A nanobody against a Burkholderiales NUDIX domain-containing protein

A methionine sits on a helix of this NUDIX domain-containing protein from Burkholderiales, offering a flexible, greasy side chain in a neighbourhood rich in glutamates. That helix and the loops around it form the site for our binder, a nanobody. The structures and binding outcomes that follow are all computed predictions, not measurements.

Target sequence: MTRMQSVVDVHVLFLNDQNECLFIQRANTGHRDGQYSLVAGHLEPGESIEACAIRESMEEAGVTIAPGTLDFALVMRRDSEQNRISFFLSCRSWEGVLTNMEPHKCSGFVWAKLDYPPAPTVDYVANALERIREGVQLADFKP

Starting nanobody: EVQLVESGGGLVQAGGSLRLSCVASGINAKLDMMAWYRQPPGNERDWVATIYRDIINYADSVKGRFTVSRDNAKNTLYLQMNSLEPEDTATYYCWDVYHEIWGQGTLVTVSS

Predicted structure:
């Protein structure tokens, strides 16, 4: 009996005092380049969802998120080649200055409202933001 | 299970120096992403510094005075504290992000 395999990834919505979310623009990745997305990454073996969010935030944006300060926003199953389970967590408090730590894969950061994301935003990310604004906690996405 | 034990705290005069150690032990202990926090008497825990691979970030209040380093062969994280001030008085904790555990803390008291 073969069980279905999934790739788990974790996304971080940094939210400022003006309720804007941080978007990052993909560059030189070979996939969806030029589109905006979120700080995100794959869950590593043995790593918790919170720990992944904290690690990716340091790795991509150079900030420290204190334990226990992330809030749940959405879980989305992405019906794709890789069958992804995507966690979205929000963060209103962090230490340090948000800095593009991976300029070879990211051309820049921009703040934008959740209901008016930058154009173009990656399709599942745009859908996730819409679901979050609607108060949905569990979603399915088909490209 | 991973355990963290801090040591090196004590009483020191303002302007002095201390080096804190955080020893990690247990199955799968490693120091990939670690942080130092401190809790001044009667206050919340404050972030001091975070280390991940070759990236080290410091709180503004300690930048230039404190230095984080680690010795992976000894599974030990260090916090070198120079030019200590009375407001540095706190219990200092190390935190392992991956395993989500805190040490028990070591008290640093800086007298004027």
């Amino acid at each position: 009996m073969t069980r279905m395999q999934s790739v788990v990834d974790v996304h971080v919505l940094f939210l400022n005092d003006q309720n804007e979310c941080l978007f990052i623009q993909r560059a030189n990745t070979g996939h969806r380049d030029g589109q905006y997305s979120l700080v995100a990454g794959h869950l590593e073996p043995g790593e918790s969802i919170e720990a992944c969010a904290i690690r990716e935030s340091m790795e991509e944006a150079g900030v420290t998120i204190a334990p226990g300060t992330l809030d749940f926003a959405l879980v989305m199953r992405r019906d794709s080649e890789q069958n992804r389970i995507s966690f979205f967590l929000s963060c209103r408090s962090w230490e340090g200055v948000l800095t593009n730590m991976e300029p070879h894969k990211c051309s820049g950061f921009v703040w934008a409202k959740l209901d008016y994301p930058p154009a173009p935003t990656v399709d599942y990310v745009a859908n996730a933001l819409e679901r979050i604004r609607e108060g949905v906690q569990l979603a399915d996405f088909k490209p | 299970e991973v355990q963290l034990v801090e040591s090196g705290g004590g009483l020191v005069q303002a302007g002095g120096s201390l080096r804190l150690s955080c020893v990690a032990s247990g199955i799968n202990a490693k120091l990939d992403m670690m942080a130092w926090y401190r809790q001044p008497p009667g206050n919340e825990r404050d972030w001091v510094a975070t280390i991940y691979r070759d990236i080290i970030n410091y709180a503004d209040s300690v930048k230039g005075r404190f230095t984080v380093s680690r010795d992976n062969a000894k599974n030990t994280l260090y916090l070198q504290m120079n030019s200590l001030e009375p407001e540095d008085t706190a219990t200092y904790y190390c935190w392992d992000v991956y395993h989500e555990i805190w040490g028990q803390g070591t008290l640093v008291t800086v007298s004027s």

Numbering runs sequentially along each chain, with no antibody scheme. The methionine is the target's Met58, and at the start the binder's Met33, Thr50, Tyr52, Ile55 and Asn57 all lie against it. CDR3 reaches the early part of the helix and the loop before it, while the framework residues Trp47 and Trp102 meet the target's Thr64 and Pro67, respectively. Each trial alters the running best, initially this design.

1. If the binder acquires Met33Val, Thr50Asn and Trp95Tyr, the complex is predicted to be far less stable. Beforehand, Met33 rests on the target's Ile54, Arg55 and Met58, Thr50 touches Met58 and hydrogen-bonds to Thr64, and Trp95 covers Pro67. The variant has no reliable placement on the target, and we cannot divide the blame among the replacements.

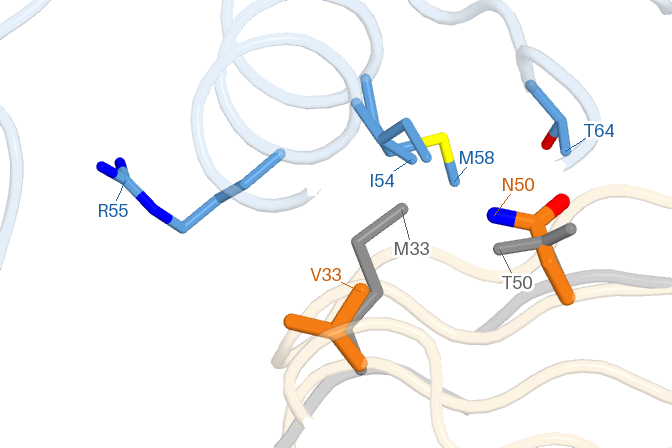
Thr50Asn and Met33Val overlaid on the earlier pose, with old side chains gray, new ones orange, and the target's Ile54, Arg55, Met58 and Thr64 blue. Throughout, dashed lines are the polar contacts of just the one model drawn; some don't hold up in repeat predictions, and the text doesn't count them.

2. Modelling suggests that with Met33Trp alone the binder loses much of its affinity, and no convincing pose emerges. This CDR1 methionine can bend to follow the target's helix across Ile54, Arg55 and Met58. A rigid indole is hydrophobic too, but probably too bulky for the space.

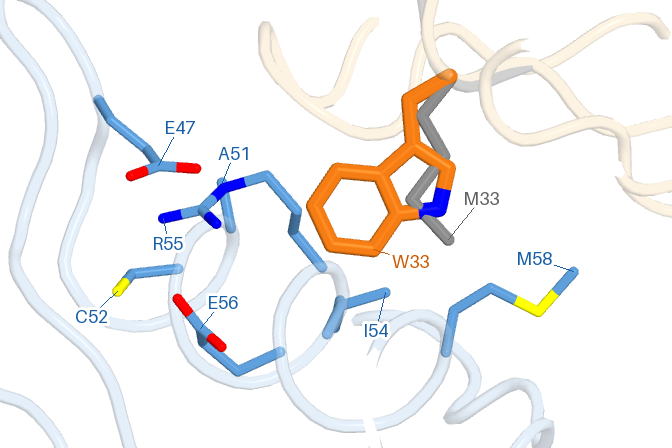
Met33Trp overlaid on the earlier pose, near the target's Ala51, Ile54, Arg55 and Met58.

3. What Asn28Thr does to predicted binding is strengthen it greatly, and this becomes the running best. Neither side chain at this CDR1 position keeps a steady contact with the target. Elsewhere, the binder's Tyr98 adds a hydrogen bond to the target's Gly46 backbone, while Arg53 gives up its salt bridge to Glu59 and Ile55 leaves Met58. These shifts do not explain so large a gain, which may come indirectly from the shape of the loop.

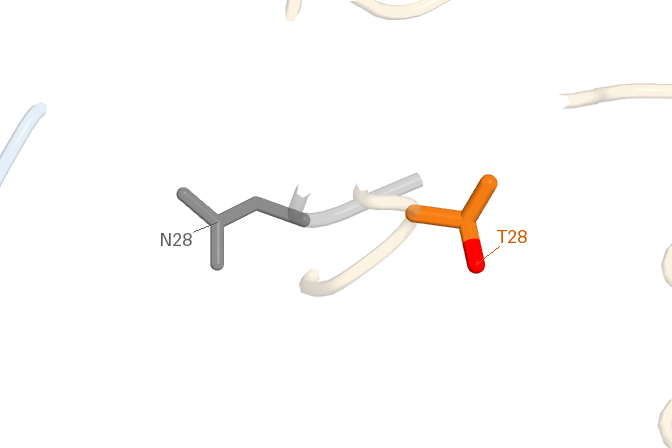
Asn28Thr, with no target residue close enough to be drawn.

4. For Met33Gln, the predicted effect on the complex is strongly unfavorable, with no dependable pose. Glutamine has roughly methionine's reach, but it would bring a polar amide against the target's Ile54 and Met58. I infer that length is not enough here and that the side chain should also be nonpolar.

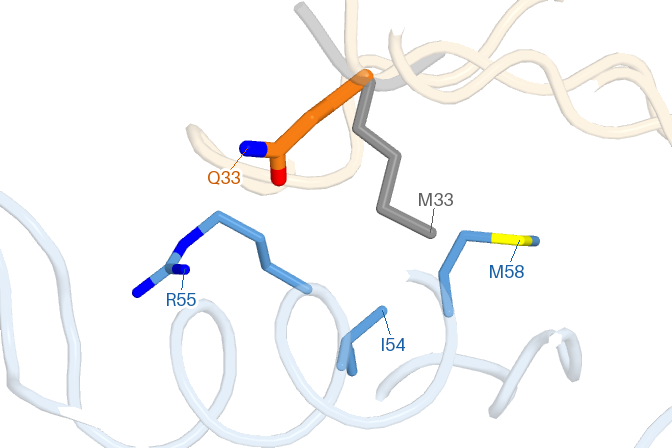
Met33Gln overlaid on the earlier pose, beside the target's Ile54, Arg55 and Met58.

5. The Tyr52Arg variant is expected to bind far more loosely than the running best. In CDR2, the tyrosine lies across the target's Arg55, Met58 and Glu59, whereas the arginine variant finds no trustworthy pose. Arginine could in principle pair with Glu59, but it lacks the aromatic ring and would put positive charge next to Arg55.

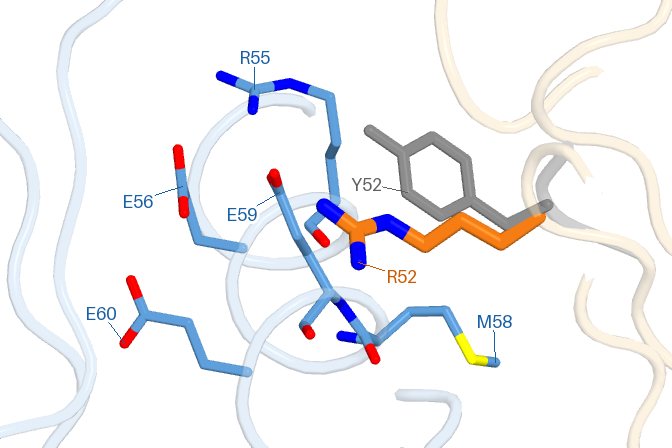
Tyr52Arg overlaid on the earlier pose, near the target's Arg55, Met58 and Glu59.

6. Give the binder Tyr98Leu and the modelled complex is less stable. This CDR3 tyrosine lies on the target's Gly46 and Glu47 and hydrogen-bonds to the backbone of Pro45 and Gly46. Leucine keeps only the Glu47 contact, although the binder's Tyr52 gains a hydrogen bond to Glu59. Both ring and hydroxyl are gone, so either could account for the loss.

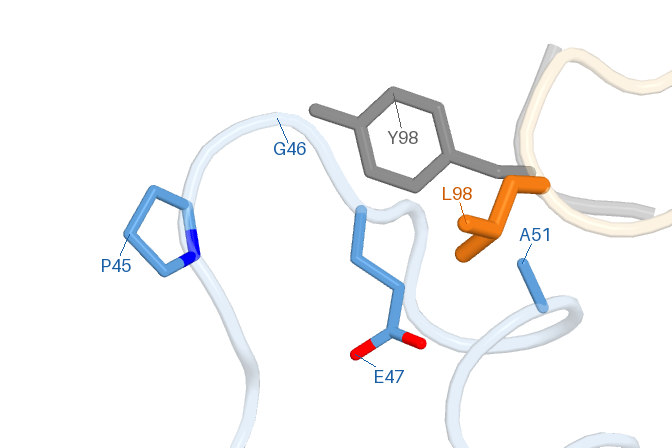
Tyr98Leu beside the target's Pro45, Gly46, Glu47 and Ala51.

7. With Asn57Asp, Tyr98Met and Glu100Ile together, modelling points to a large loss of affinity and no settled pose. Besides removing the ring at 98, the set changes Asn57, which hydrogen-bonds to the target's Gly62 backbone, and Glu100, which hydrogen-bonds to Ser48. Isoleucine would end the likely repulsion between Glu100 and the target's Glu50, but any benefit is hidden in the combination.

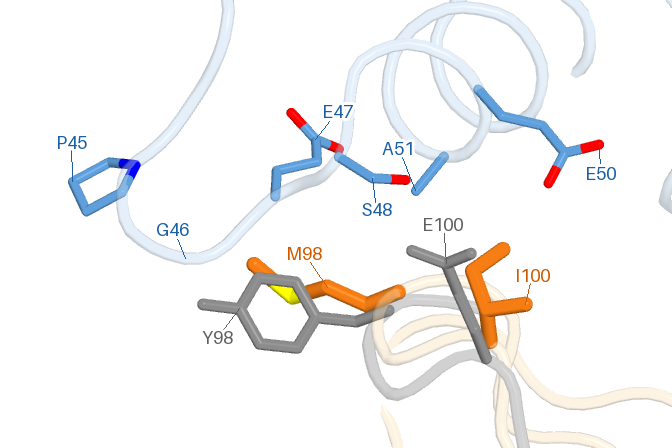
Tyr98Met and Glu100Ile near the target's Gly46, Glu47, Ser48 and Glu50.

8. Tyr98Phe strengthens predicted binding and is carried into the running best. Phenylalanine stays on the target's Gly46 and Glu47 without the backbone hydrogen bonds, and the binder's Tyr52 again gains its bond to Glu59. Since leucine shares that gain yet fares worse, the flat ring seems to be what counts. The hydroxyl may never have repaid the cost of shedding its water.

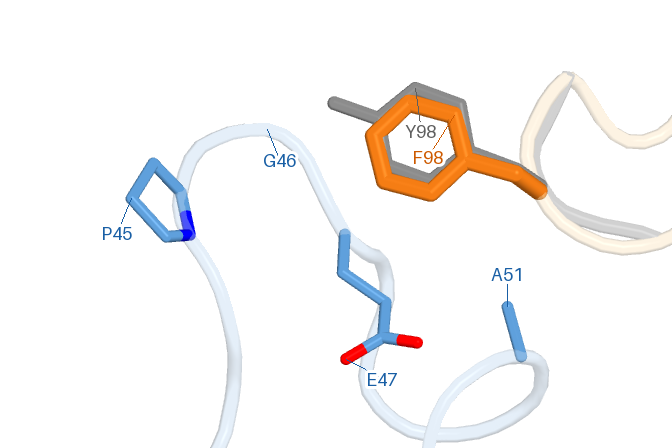
Tyr98Phe beside the target's Pro45, Gly46, Glu47 and Ala51.

9. Phe98Trp has an unfavorable predicted effect on binding. The indole keeps the target's Gly46 and Glu47 and extends to Glu44 and Pro45, and the binder's Arg53 recovers its salt bridge to Glu59. Broader contact does not account for the result; perhaps the larger ring sits less comfortably on this loop.

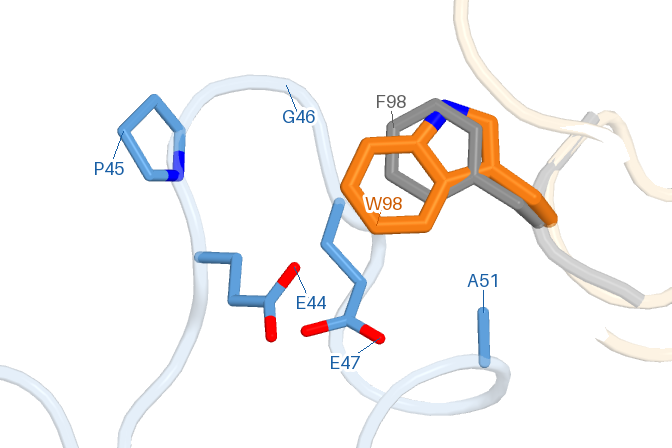
Phe98Trp along the target's Glu44, Pro45, Gly46 and Glu47.

10. A variant carrying Met33Val, Asp54Lys and Asn57Lys is predicted to be about on par with the running best, which stays unchanged. Valine touches only the target's Arg55, and position 54 has no steady contact either way. Lys57 trades the hydrogen bond to Gly62 for packing against Met58, Gly62 and Met101. The binder's Ile55 also returns to Met58, and its Trp95 picks up Ala66 as Tyr37 loses it. Gains and losses may be cancelling.

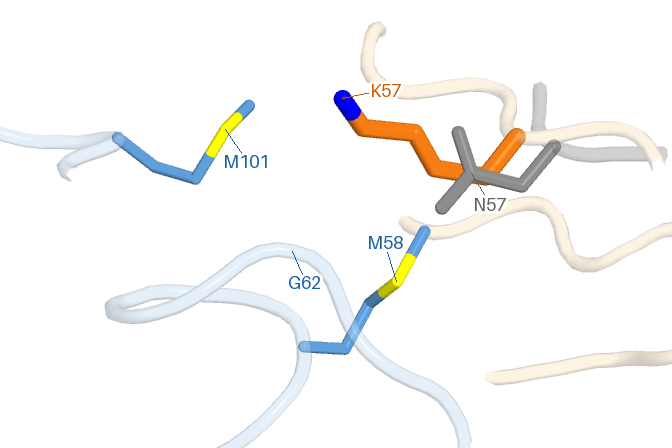
Asn57Lys among the target's Met58, Gly62 and Met101.

11. If the binder takes Met33Val by itself, the complex is expected to be less stable. The short, branched side chain keeps the target's Arg55 but no longer reaches Ile54 or Met58. As before, the binder's Ile55 meets Met58 and Tyr37 leaves Ala66. Valine appears to underfill the space, which suggests that one or both lysines compensate for it in trial 10.

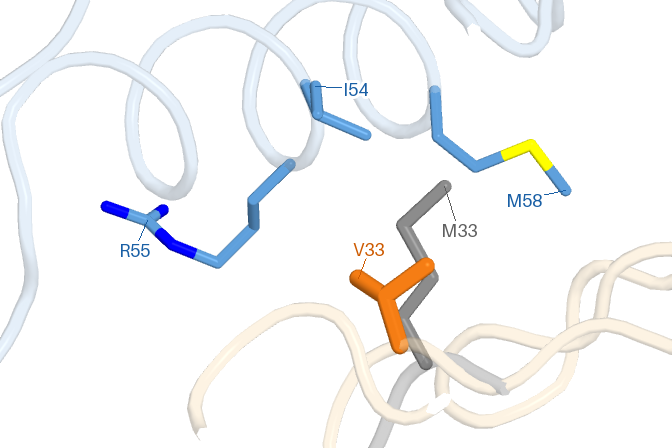
Met33Val facing the target's Ile54, Arg55 and Met58.

12. Modelling suggests that the binder retains its affinity upon Arg53Lys, and the running best keeps its arginine. Both side chains merely graze the target's Glu59. Swapping one positive charge for another at this edge of CDR2 seems to matter little.

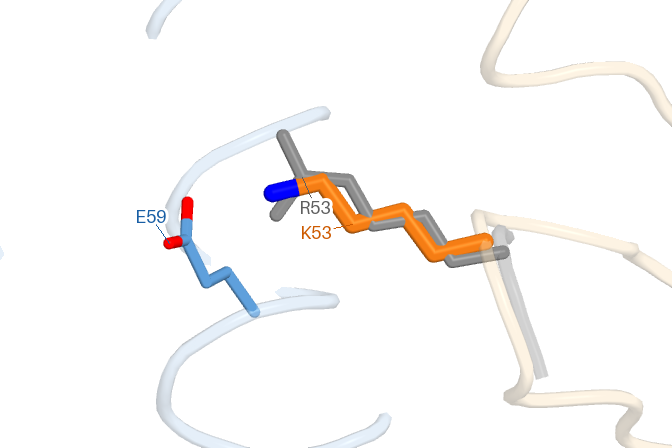
Arg53Lys near the target's Glu59.

13. Asp54Lys alone leaves predicted binding about where it is, so it is not adopted. Neither residue holds a contact with the target, which fits the indifference to a charge reversal. That makes Lys57 the likelier source of compensation in trial 10, though it has not been tested alone.

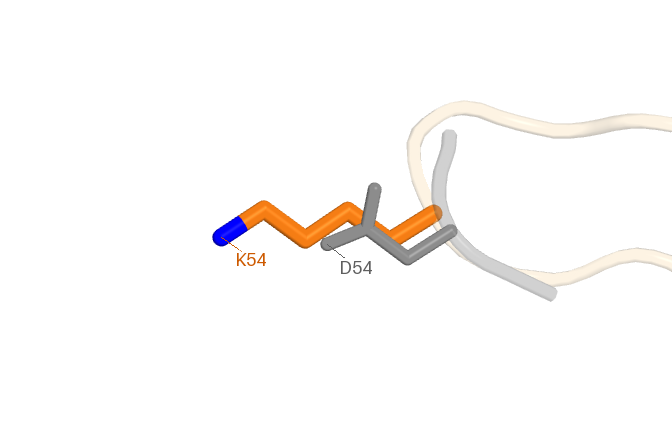
Asp54Lys, with no target residue within drawing range.

14. For Val97Ile, Phe98Asn and Glu100Arg together, the prediction is strongly unfavorable, and no credible pose remains. The set enlarges the valine that fits against the target's Ala51 and Ile54, removes the ring from Gly46 and Glu47, and replaces the partner of Ser48. Arginine might suit the target's Glu50, but the individual effects cannot be separated.

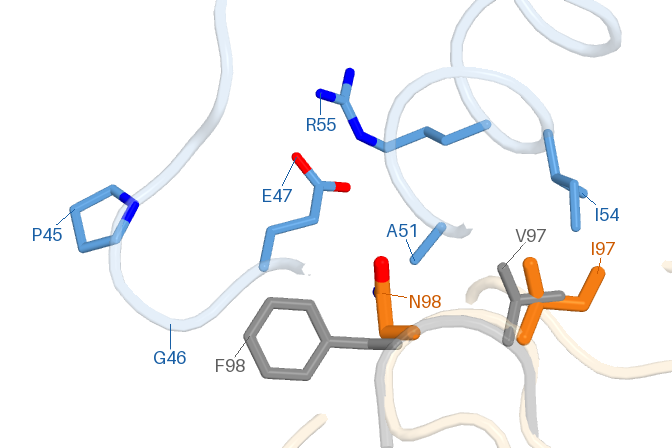
Phe98Asn and Val97Ile overlaid on the earlier pose, near the target's Gly46, Glu47, Ala51 and Ile54.

15. The Lys30Ser variant is predicted to bind more loosely than the running best. This CDR1 position makes no lasting target contact before or after, so contacts offer no explanation. An effect on loop shape, or lost long-range attraction to an acidic site, is possible.

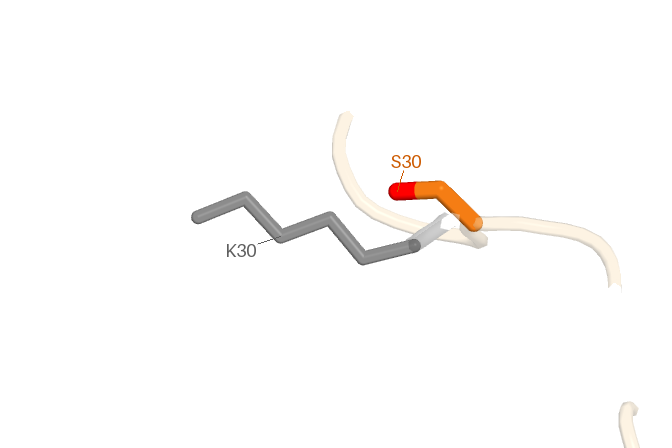
Lys30Ser, with no target residue near enough to show.

16. With Tyr52Thr, the computed complex is far less stable and has no well-defined pose. The tyrosine by now both spans the target's Arg55, Met58 and Glu59 and hydrogen-bonds to Glu59. Threonine keeps a hydroxyl but has much less reach. Taken with the arginine result, this suggests a need for the broad aromatic side chain.

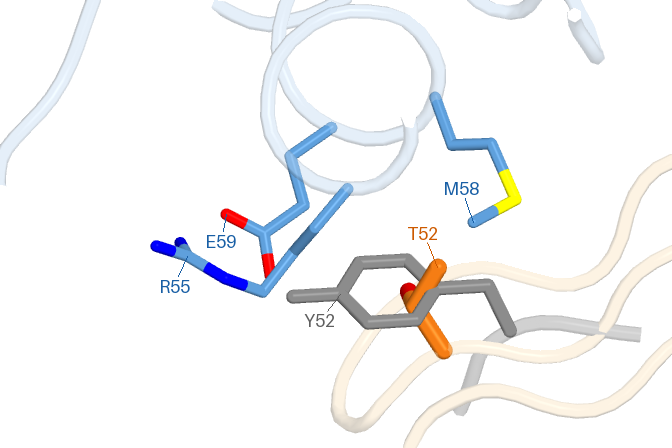
Tyr52Thr opposite the target's Arg55, Met58 and Glu59.

17. On receiving Asp32Gly, Ile55Lys and Ile56Thr, the binder is modelled as losing much of its affinity. Lys55 abandons isoleucine's packing on the target's Met101 for a hydrogen bond to the Glu59 backbone. Thr56 just brushes Met58 and Met101, and position 32 stays out of steady contact. The whole pose moves: the binder's Tyr52 comes off Met58, Tyr37 leaves Ala66, and Trp47 slides from Thr64 toward Gly96. New contacts apparently fail to make up for this, and no single replacement can be blamed.

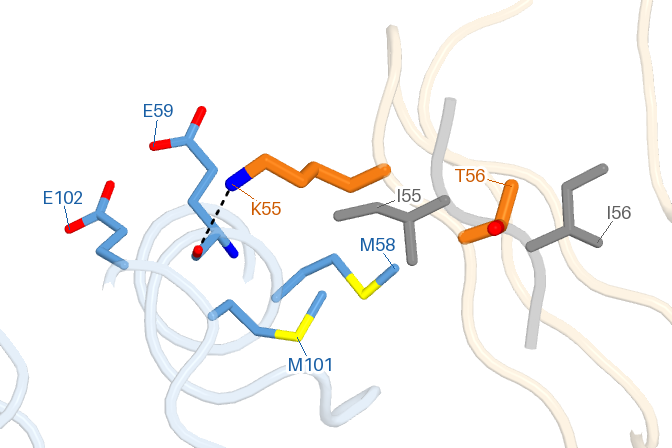
Ile55Lys and Ile56Thr near the target's Met58, Glu59, Met101 and Glu102.

18. Ala29Ile, Asp54Lys and Asn57Lys together strengthen predicted binding and give a new running best. Positions 29 and 54 have no steady target contact. Lys57 again exchanges the Gly62 hydrogen bond for packing on the target's Met58, Gly62 and Met101, this time with the binder's Met33 intact. Its long aliphatic stem plausibly suits the methionines, but Ile29 could contribute indirectly, so the credit belongs to the set.

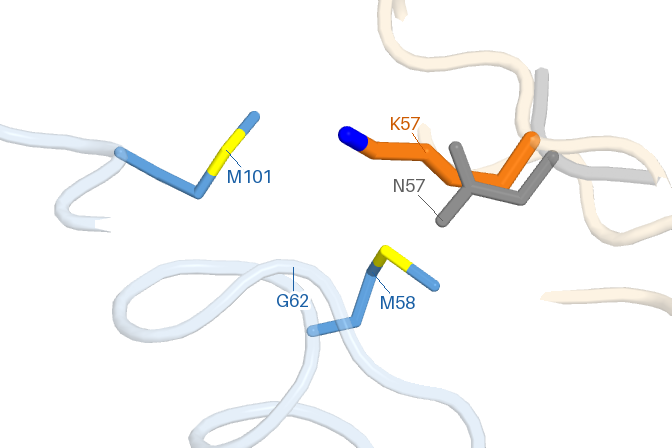
Asn57Lys against the target's Met58, Gly62 and Met101.

That last design is the overall best. It carries Asn28Thr, Ala29Ile, Asp54Lys, Asn57Lys and Tyr98Phe, has a confidently modelled interface, and is predicted to bind far better than the starting nanobody.

Final nanobody: EVQLVESGGGLVQAGGSLRLSCVASGITIKLDMMAWYRQPPGNERDWVATIYRKIIKYADSVKGRFTVSRDNAKNTLYLQMNSLEPEDTATYYCWDVFHEIWGQGTLVTVSS

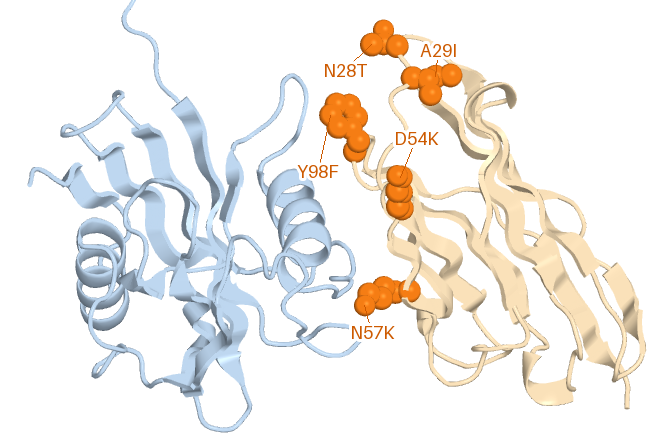
The whole final complex, with the target pale blue, the binder pale orange, and side chains that differ from the start as orange spheres.

The predictions favor a binder that wraps the target's Met58 in well-fitted side chains. Binder position 33 wants methionine's long, flexible, nonpolar chain, and position 52 wants a tyrosine lying across the helix to Glu59. At 98, phenylalanine is the preferred cover for the target's Gly46 and Glu47. Lysine at 57, reaching Met58 and Met101, looks helpful, though only tested in combination. The binder's Trp47, Thr50, Ile55, Trp95, Val97, Glu100 and Trp102 complete the interface, but none was varied alone. Away from the contacts, CDR1 does better with Thr28 and with Lys30 retained, while 53 and 54 tolerate lysine.

The predictions argue against bulky, short or polar replacements at 33, against giving up the ring at 52, and against leucine or tryptophan at 98. Extra hydrogen bonds and salt bridges are no assurance of better predicted binding at this site, where shape and packing seem to count for more.